The binder covers a mostly helical face of the target, where a small greasy patch is surrounded by acidic and polar side chains. A short loop between helices forms one edge of the site. The target is a histidine kinase from Flavobacteriaceae, and the chain shown may be only one domain of it. The binder is a nanobody, a single-domain antibody that contacts its target mainly through three loops, CDR1, CDR2 and CDR3.

Everything below, structures and outcomes alike, is computed by a structure prediction model rather than measured, and real binding may not follow it.

Target sequence: MENNHTTLSRPRKIEKLHWHIQHWKSDLQFLEDEIIFVEQLLNSNIFESNKSGMSDKLEDYLTRLATFNDRKTKVRLLISKHENQLGTVMESTNDNVITDFHHRHDDLELEVLDCTDNFKSLKAEIFNFVSGILKNRKSNTD

Starting nanobody sequence: DVQLVESGGGLVQPGGSLRLSCAASESISEILQIAWYRQGPGEQRELVAVIGRKQRQIYADSVKGRFTISRDNAKNMVYLLMSNLRPEDTAVYYCNRGAGYPWGQGTQVTVSS

The predicted pose of the binder on its target:
Amino acid sequence: MENNHTTLSRPRKIEKLHWHIQHWKSDLQFLEDEIIFVEQLLNSNIFESNKSGMSDKLEDYLTRLATFNDRKTKVRLLISKHENQLGTVMESTNDNVITDFHHRHDDLELEVLDCTDNFKSLKAEIFNFVSGILKNRKSNTD
Amino acid sequence: DVQLVESGGGLVQPGGSLRLSCAASESISEILQIAWYRQGPGEQRELVAVIGRKQRQIYADSVKGRFTISRDNAKNMVYLLMSNLRPEDTAVYYCNRGAGYPWGQGTQVTVSS
Repeated sequence: MENNHTTLSRPRKIEKLHWHIQHWKSDLQFLEDEIIFVEQLLNSNIFESNKSGMSDKLEDYLTRLATFNDRKTKVRLLISKHENQLGTVMESTNDNVITDFHHRHDDLELEVLDCTDNFKSLKAEIFNFVSGILKNRKSNTD
Repeated sequence: DVQLVESGGGLVQPGGSLRLSCAASESISEILQIAWYRQGPGEQRELVAVIGRKQRQIYADSVKGRFTISRDNAKNMVYLLMSNLRPEDTAVYYCNRGAGYPWGQGTQVTVSS
């Protein structure tokens, strides 16, 4: 890019919007795959579930994952609606339509980033918890 | 391996009530959580309510105060009591253990005058 904010031609600006949308879709698909993996991990037999403290923590993580998965699904819908509107913007000569689309695009980009960042934080918390359990099991068997 | 089967859907007027049932093929006493989801026409499936093994309940904002999830481990059943139903509650309702588990056929709820 020659200038980050003001010098892109209209066709290149629209192409960049499309590129962002495709990457957001890919990012959310990866999140979906990770959520499935983490839920299966938390439901696995490696946990001794007869202790109330461990059961409470597992339940809390599973609830937070379900709530997050619901948010991810809503963000995916917003991306799909935004992508459908891009066709109209590509054919428009009205600067207000184009400017309004760019504003919505920026807002959605922030929402996608917040969504992915919140998941990374939750995942890290869960993996630290699981890692501690696995180290204890390894220590007891050696 | 546990199959969950939804039932109890139907046609109901706005303001009405309906109880959905989720029957499990095996014991649910060790299942950490079960949830209800719904999918409206042309929409993505969305979370409605969650119930944990220790009876912790969480609701979507859109249904809070109107819907009640409950769990009967002795009968291997999870229920969704829906009250003060609105047209926007029209959807196929599903119960599931989470994103990595297979979905059932669901049960249709239609709220229409």

Residues are numbered sequentially along each chain, so the nanobody positions do not follow a standard antibody scheme.

In the starting model, the nanobody's CDR1 sits over the greasy patch. Its Leu32 rests against target Leu58 and Leu62, and its Gln33 hydrogen-bonds to target Thr63 and to the backbone of Leu62 and Thr63. CDR2 faces the acidic edge: Lys54 pairs with target Asp56, Arg56 pairs with Asp60, and Ile58 lies on Thr63. In CDR3, the backbone of Ala99 hydrogen-bonds to target Glu39. Framework residues Gln44 and Leu47 add contacts with target Thr73 and Asp70.

Each candidate below is compared with the parent sequence, the running best at that point.

### Candidate 1: Leu32→Trp

The replacement is Leu32→Trp in CDR1, and it is predicted to be strongly deleterious. In the parent sequence, Leu32 nestles against target Leu58 and Leu62, a nonpolar side chain on a nonpolar patch. With Trp the model finds no placement it trusts, so there are no new contacts to compare. Trp is also largely nonpolar, so its much greater size is the likelier problem. The parent sequence keeps Leu32.

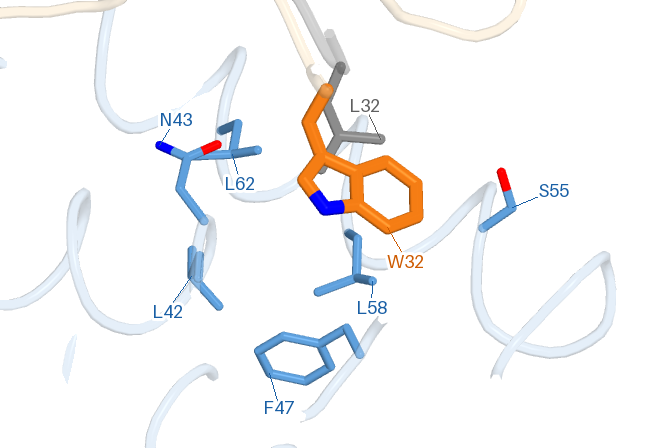
Leu32→Trp beside target Leu58 and Leu62, with the old side chain in gray, the new one in orange and the target's residues in blue. Dashes in these pictures mark polar contacts in a single prediction; the description keeps to bonds found in a majority of the models.

### Candidate 2: Tyr101→Ile

Here CDR3 carries Tyr101→Ile. The replacement is computed to be unfavorable. Tyr101 makes only light contact with target Asn43 in the parent sequence, and the Ile version gives no dependable pose. That slight contact does not explain the result. Ile does lack the aromatic ring and hydroxyl of Tyr, and one or both may matter here. Tyr101 stays.

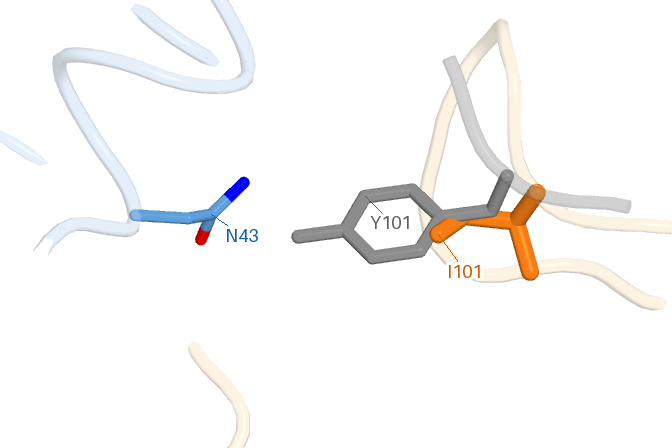
Tyr101→Ile in CDR3, shown near target Asn43.

### Candidate 3: Gly52→Lys

This candidate places Lys at position 52 of CDR2, Gly52→Lys, and is predicted to be strongly deleterious. Gly52 just grazes target Glu59. A positive charge near Glu59 might look attractive, yet the model gives no reliable arrangement for the variant. The probable difficulty is bulk, since a long side chain now stands where Gly has none. The parent sequence is unchanged.

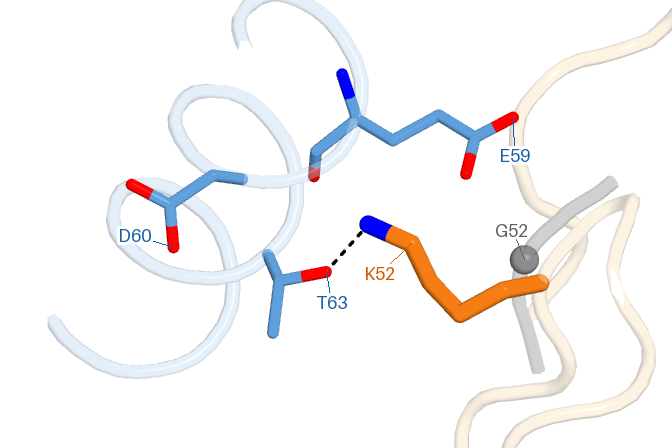
Gly52→Lys in CDR2, shown with target Glu59, Asp60 and Thr63.

### Candidate 4: Ala99→Glu and Tyr101→His

Two CDR3 replacements come together, Ala99→Glu and Tyr101→His. The pair is computed to be highly unfavorable. In the parent sequence, the backbone of Ala99 hydrogen-bonds to target Glu39, while Tyr101 lightly meets Asn43. No trustworthy pose emerges for the double variant. A new Glu close to target Glu39 would set two negative charges near each other, which may contribute, but the pair does not show which replacement does the harm. Neither is kept.

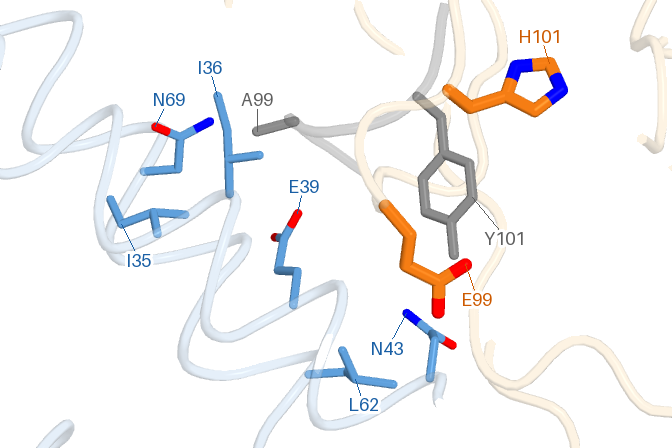
Ala99→Glu and Tyr101→His laid onto the parent pose, near target Glu39, Asn43 and Asn69.

### Candidate 5: Gln33→Leu

The replacement is Gln33→Leu in CDR1, and it is predicted to be beneficial. The Gln side chain lies on target Leu62 and hydrogen-bonds to Thr63 and to the backbone of Leu62 and Thr63. Leu gives up all of those hydrogen bonds and rests against Leu62 and Thr63 instead. A plausible reason is that a nonpolar side chain suits the greasy surface of Leu62 better than a polar one. Gln33→Leu joins the parent sequence.

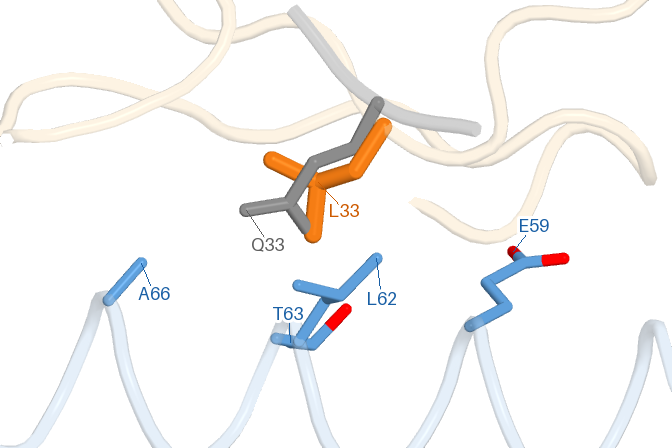
Gln33→Leu in CDR1, facing target Leu62 and Thr63.

### Candidate 6: Ala99→Val

In CDR3, Ala99→Val is computed to be favorable. The backbone hydrogen bond from position 99 to target Glu39 is kept, and the Val side chain also settles against target Asn69. The modest gain in nonpolar size probably lets this position cover more of the target without disturbing the backbone contact. Val99 is carried forward alongside Leu33.

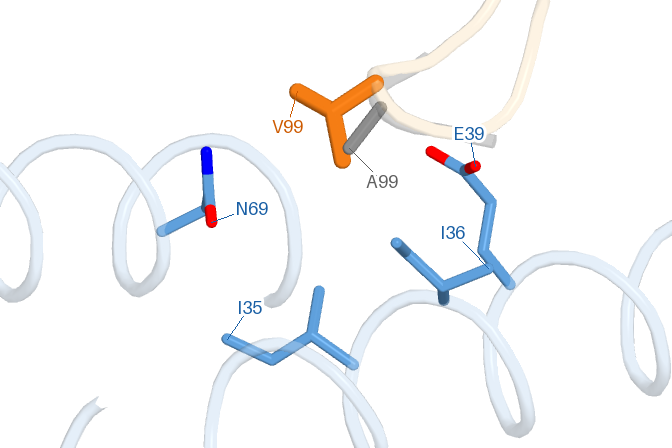
Ala99→Val in CDR3, near target Glu39 and Asn69.

### Candidate 7: Gly100→Ser and Tyr101→Gly

Neighboring CDR3 positions change together, Gly100→Ser and Tyr101→Gly, and the combination is predicted to be deleterious. In the parent sequence, the Gly100 backbone hydrogen-bonds to target Glu39, and Tyr101 now lies against Glu39 as well. In the variant, Ser100 bonds to Glu39 through its side chain and touches Ile36, while Gly101 holds no steady contact. Val99 picks up Glu39 and Ala66, so the loop does gain some contacts. Losing the whole Tyr side chain may outweigh them, although the two changes cannot be separated here. Both are dropped.

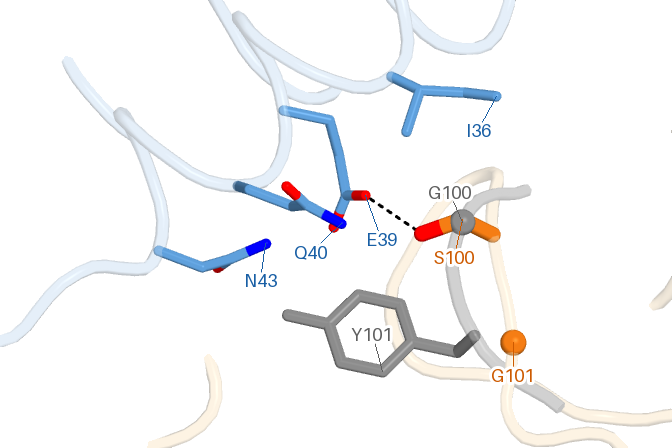
Gly100→Ser and Tyr101→Gly in CDR3, with target Ile36, Glu39, Gln40 and Asn43.

### Candidate 8: Gly52→Leu

Position 52 of CDR2 changes again, this time by Gly52→Leu, and the replacement is computed to be highly unfavorable. Gly52 only brushes target Glu59, whereas Leu52 lies firmly against it. Meanwhile Leu33 in CDR1 loses its contact with target Thr63. Lys and Leu differ in charge but are both far larger than Gly, so size is the simplest shared explanation for their results. Gly52 remains.

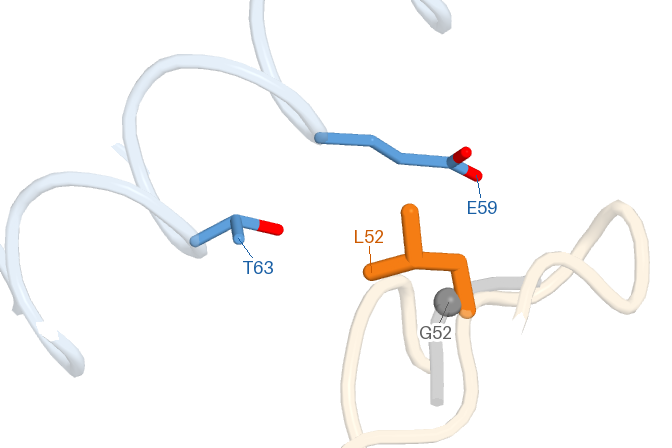
Gly52→Leu in CDR2, with target Glu59 and Thr63.

### Candidate 9: Leu33→Ala

With Leu33→Ala, CDR1 has a much shorter side chain at position 33. This is predicted to be strongly deleterious. Leu33 rests against target Leu62 and Thr63, and Ala33 makes only faint contact with the same two residues. Ala is nonpolar too, so the loss probably comes from its smaller size, which leaves the patch poorly covered. The parent sequence retains Leu33.

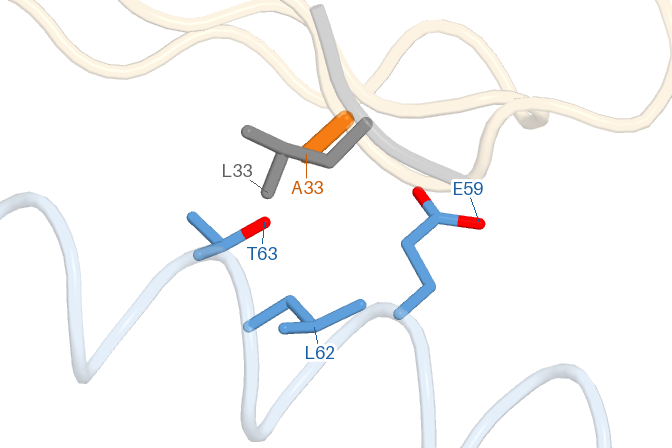
Leu33→Ala in CDR1, beside target Leu62 and Thr63.

### Candidate 10: Leu32→Asp and Ile58→Leu

One replacement falls in CDR1, Leu32→Asp, and one in CDR2, Ile58→Leu. Together they are computed to be highly unfavorable. The nanobody adopts a different pose: Asp32 sits by target Gln40 instead of target Leu58 and Leu62, and the nanobody's Leu58 meets target Phe127 instead of Thr63. A charged Asp is a poor match for the greasy patch that Leu32 covers, which may help explain the shift. The share owed to Ile58→Leu is unknown. Neither change is kept.

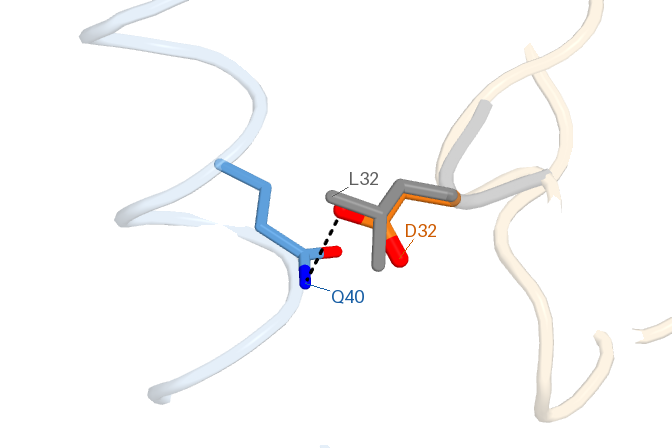
Leu32→Asp near target Gln40, with the parent nanobody laid onto the variant's pose.

### Candidate 11: Ile58→Thr and Gly100→Ser

This candidate combines Ile58→Thr in CDR2 with Gly100→Ser in CDR3, and the pair is predicted to be beneficial. Thr58 still lies on target Thr63, as Ile58 does. Ser100 keeps the backbone hydrogen bond to target Glu39, adds side-chain hydrogen bonds to Glu39 and Gln40, and touches Ile36 and Gln40. Tyr101 eases away from Glu39 to a lighter contact. A small polar side chain suits the polar pair Glu39 and Gln40, so Ser100 is a reasonable source of the gain, but no variant tests either change alone. Both enter the parent sequence.

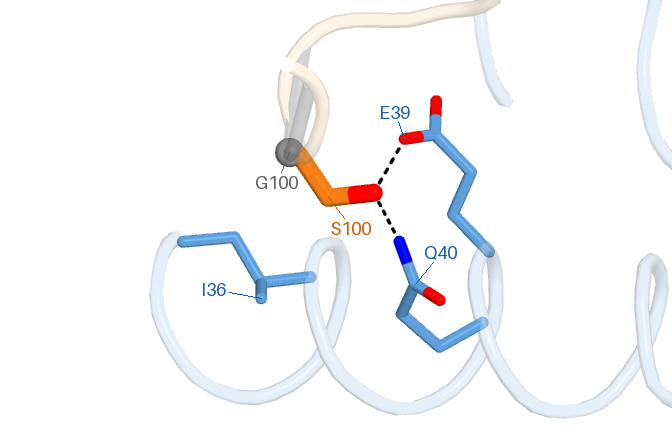
Gly100→Ser in CDR3, with target Ile36, Glu39 and Gln40.

### Candidate 12: Ser100→Val and Tyr101→Gln

Two adjacent CDR3 residues are replaced, Ser100→Val and Tyr101→Gln, and the result is computed to be highly unfavorable. Val100 keeps its place on target Ile36 and its backbone hydrogen bond to Glu39. It loses the side-chain hydrogen bonds to Glu39 and Gln40, which a nonpolar side chain cannot make. Gln101 only skims Glu39, where Tyr101 also reaches Gln40 and Asn43. Either change could be responsible. The parent sequence stands.

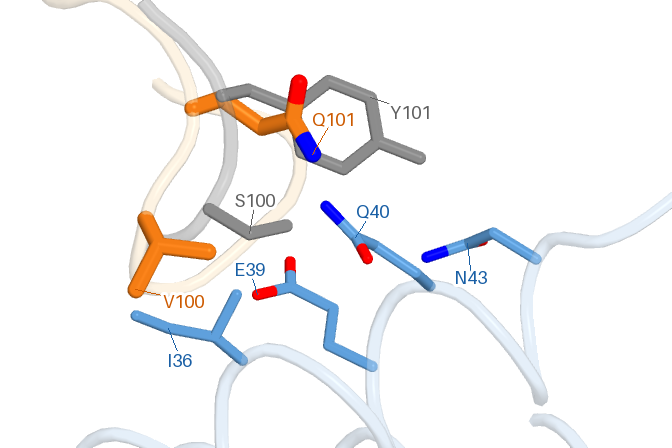
Ser100→Val and Tyr101→Gln in CDR3, with target Ile36, Glu39, Gln40 and Asn43.

### Candidate 13: Tyr101→Ile

Tyr101→Ile returns, now in the current parent sequence and with no other change. It is predicted to be strongly deleterious. Tyr101 has light contacts with target Glu39, Gln40 and Asn43, and Ile101 keeps only the one with Glu39. Its neighbors suffer too: Val99 leaves Asn69, and Ser100 leaves Ile36. The aromatic, partly polar Tyr seems to do something that Ile cannot, perhaps by supporting the rest of the loop. Tyr101 is retained.

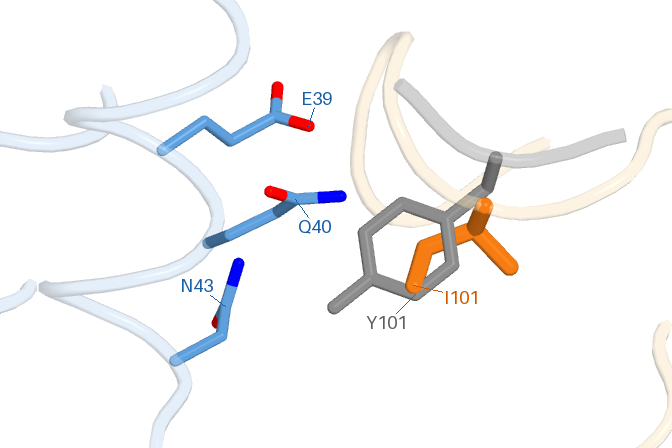
Tyr101→Ile in the current parent sequence, near target Glu39, Gln40 and Asn43.

### Candidate 14: Gly98→Thr and Ser100→Asp

CDR3 takes two replacements, Gly98→Thr and Ser100→Asp, which together are computed to be highly unfavorable. Thr98 adds a light contact with target Asn43 to the one Gly98 has with Glu39. Asp100 still touches Ile36 and hydrogen-bonds to Gln40, but both the backbone and side-chain hydrogen bonds to Glu39 disappear. Val99 gains contact with Glu39. Repulsion between Asp100 and the like-charged Glu39 is a likely factor, though the part played by Thr98 is not isolated. Neither replacement is kept.

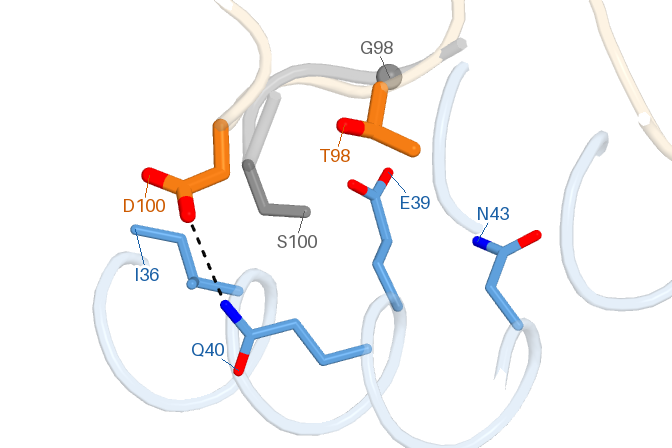
Gly98→Thr and Ser100→Asp in CDR3, with target Ile36, Glu39, Gln40 and Asn43.

### Candidate 15: Leu32→Gly

Leu32→Gly removes the side chain at position 32 of CDR1, and the replacement is predicted to be deleterious. Leu32 rests against target Leu58, Glu59 and Leu62 in the parent sequence. Gly32 retains just a slight contact with Glu59. The likely cost is the nonpolar cover that Leu gives to target Leu58 and Leu62. Leu32 stays in place.

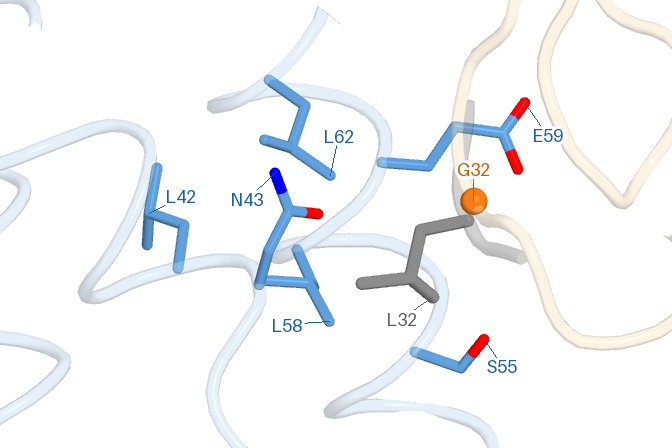
Leu32→Gly in CDR1, with target Leu58, Glu59 and Leu62.

### Candidate 16: Gly98→Tyr

In CDR3, Gly98→Tyr is computed to be highly unfavorable. Gly98 scarcely meets target Glu39, while Tyr98 lies against both Glu39 and Asn43. The added contacts would suggest a gain, so they do not explain the outcome. One possibility is that so large a side chain strains a loop that has Gly at this point. The parent sequence keeps Gly98.

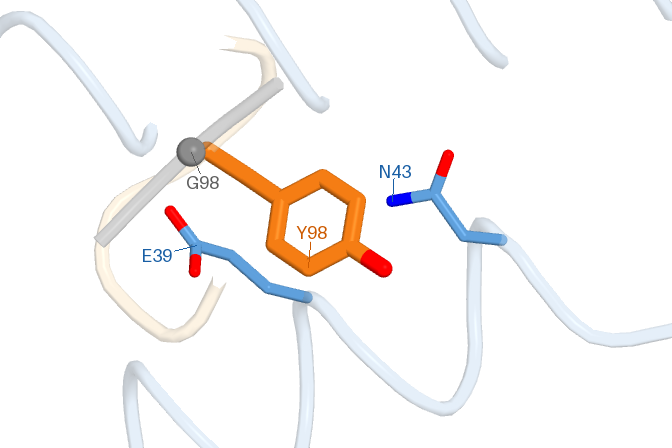
Gly98→Tyr in CDR3, with target Glu39 and Asn43.

### The final design

The best design is the parent sequence left after candidate 11. It carries Gln33→Leu, Ile58→Thr, Ala99→Val and Gly100→Ser, and is predicted to be far better than the starting nanobody, with a confidently modelled interface.

Final nanobody sequence: DVQLVESGGGLVQPGGSLRLSCAASESISEILLIAWYRQGPGEQRELVAVIGRKQRQTYADSVKGRFTISRDNAKNMVYLLMSNLRPEDTAVYYCNRGVSYPWGQGTQVTVSS

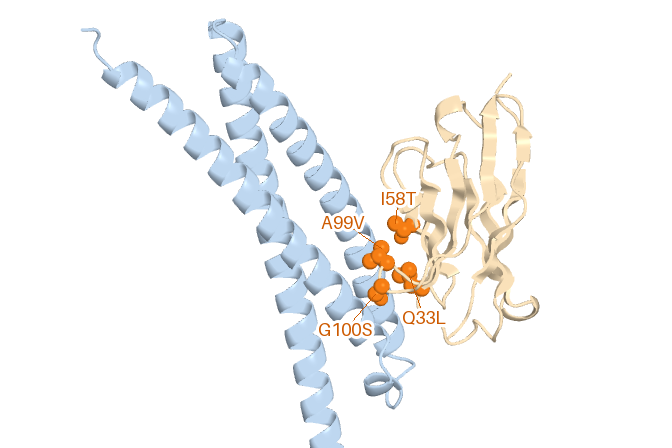
The whole final complex, with the target in pale blue, the nanobody in pale orange and the side chains that differ from the start as orange spheres.

### What this target wants from a binder

The predictions favor a nonpolar CDR1 over target Leu58, Leu62 and Thr63. Position 32 wants Leu: Trp and Gly each do worse alone, and Asp fails in a pair. Position 33 also wants Leu, which does better than either polar Gln or the smaller Ala.

In CDR2, position 52 is best left as Gly, since both Lys and Leu are strongly unfavorable there. Lys54 pairs with target Asp56 in both the starting and final models, so a positive charge suits that spot, although no replacement tests it. Thr at position 58 is acceptable beside target Thr63, but its own effect is unknown.

CDR3 works around target Glu39. Position 99 favors a modest nonpolar side chain, with Val better than Ala, while Glu fails there in a pair. Position 100 appears to suit small, polar Ser, which can hydrogen-bond to Glu39 and Gln40. That lesson is tentative, because every change at this position comes with another. Tyr101 should stay: Ile is unfavorable on both occasions, and His, Gly and Gln all appear in pairs that fail. Gly98 is also best kept, as Tyr is strongly unfavorable there and Thr fails in a pair.

The main things to avoid are bulk at the two Gly positions, 52 and 98, and negative charge near Glu39. New contacts alone are a poor guide, since Leu52 and Tyr98 both gain them and are still predicted to be much worse.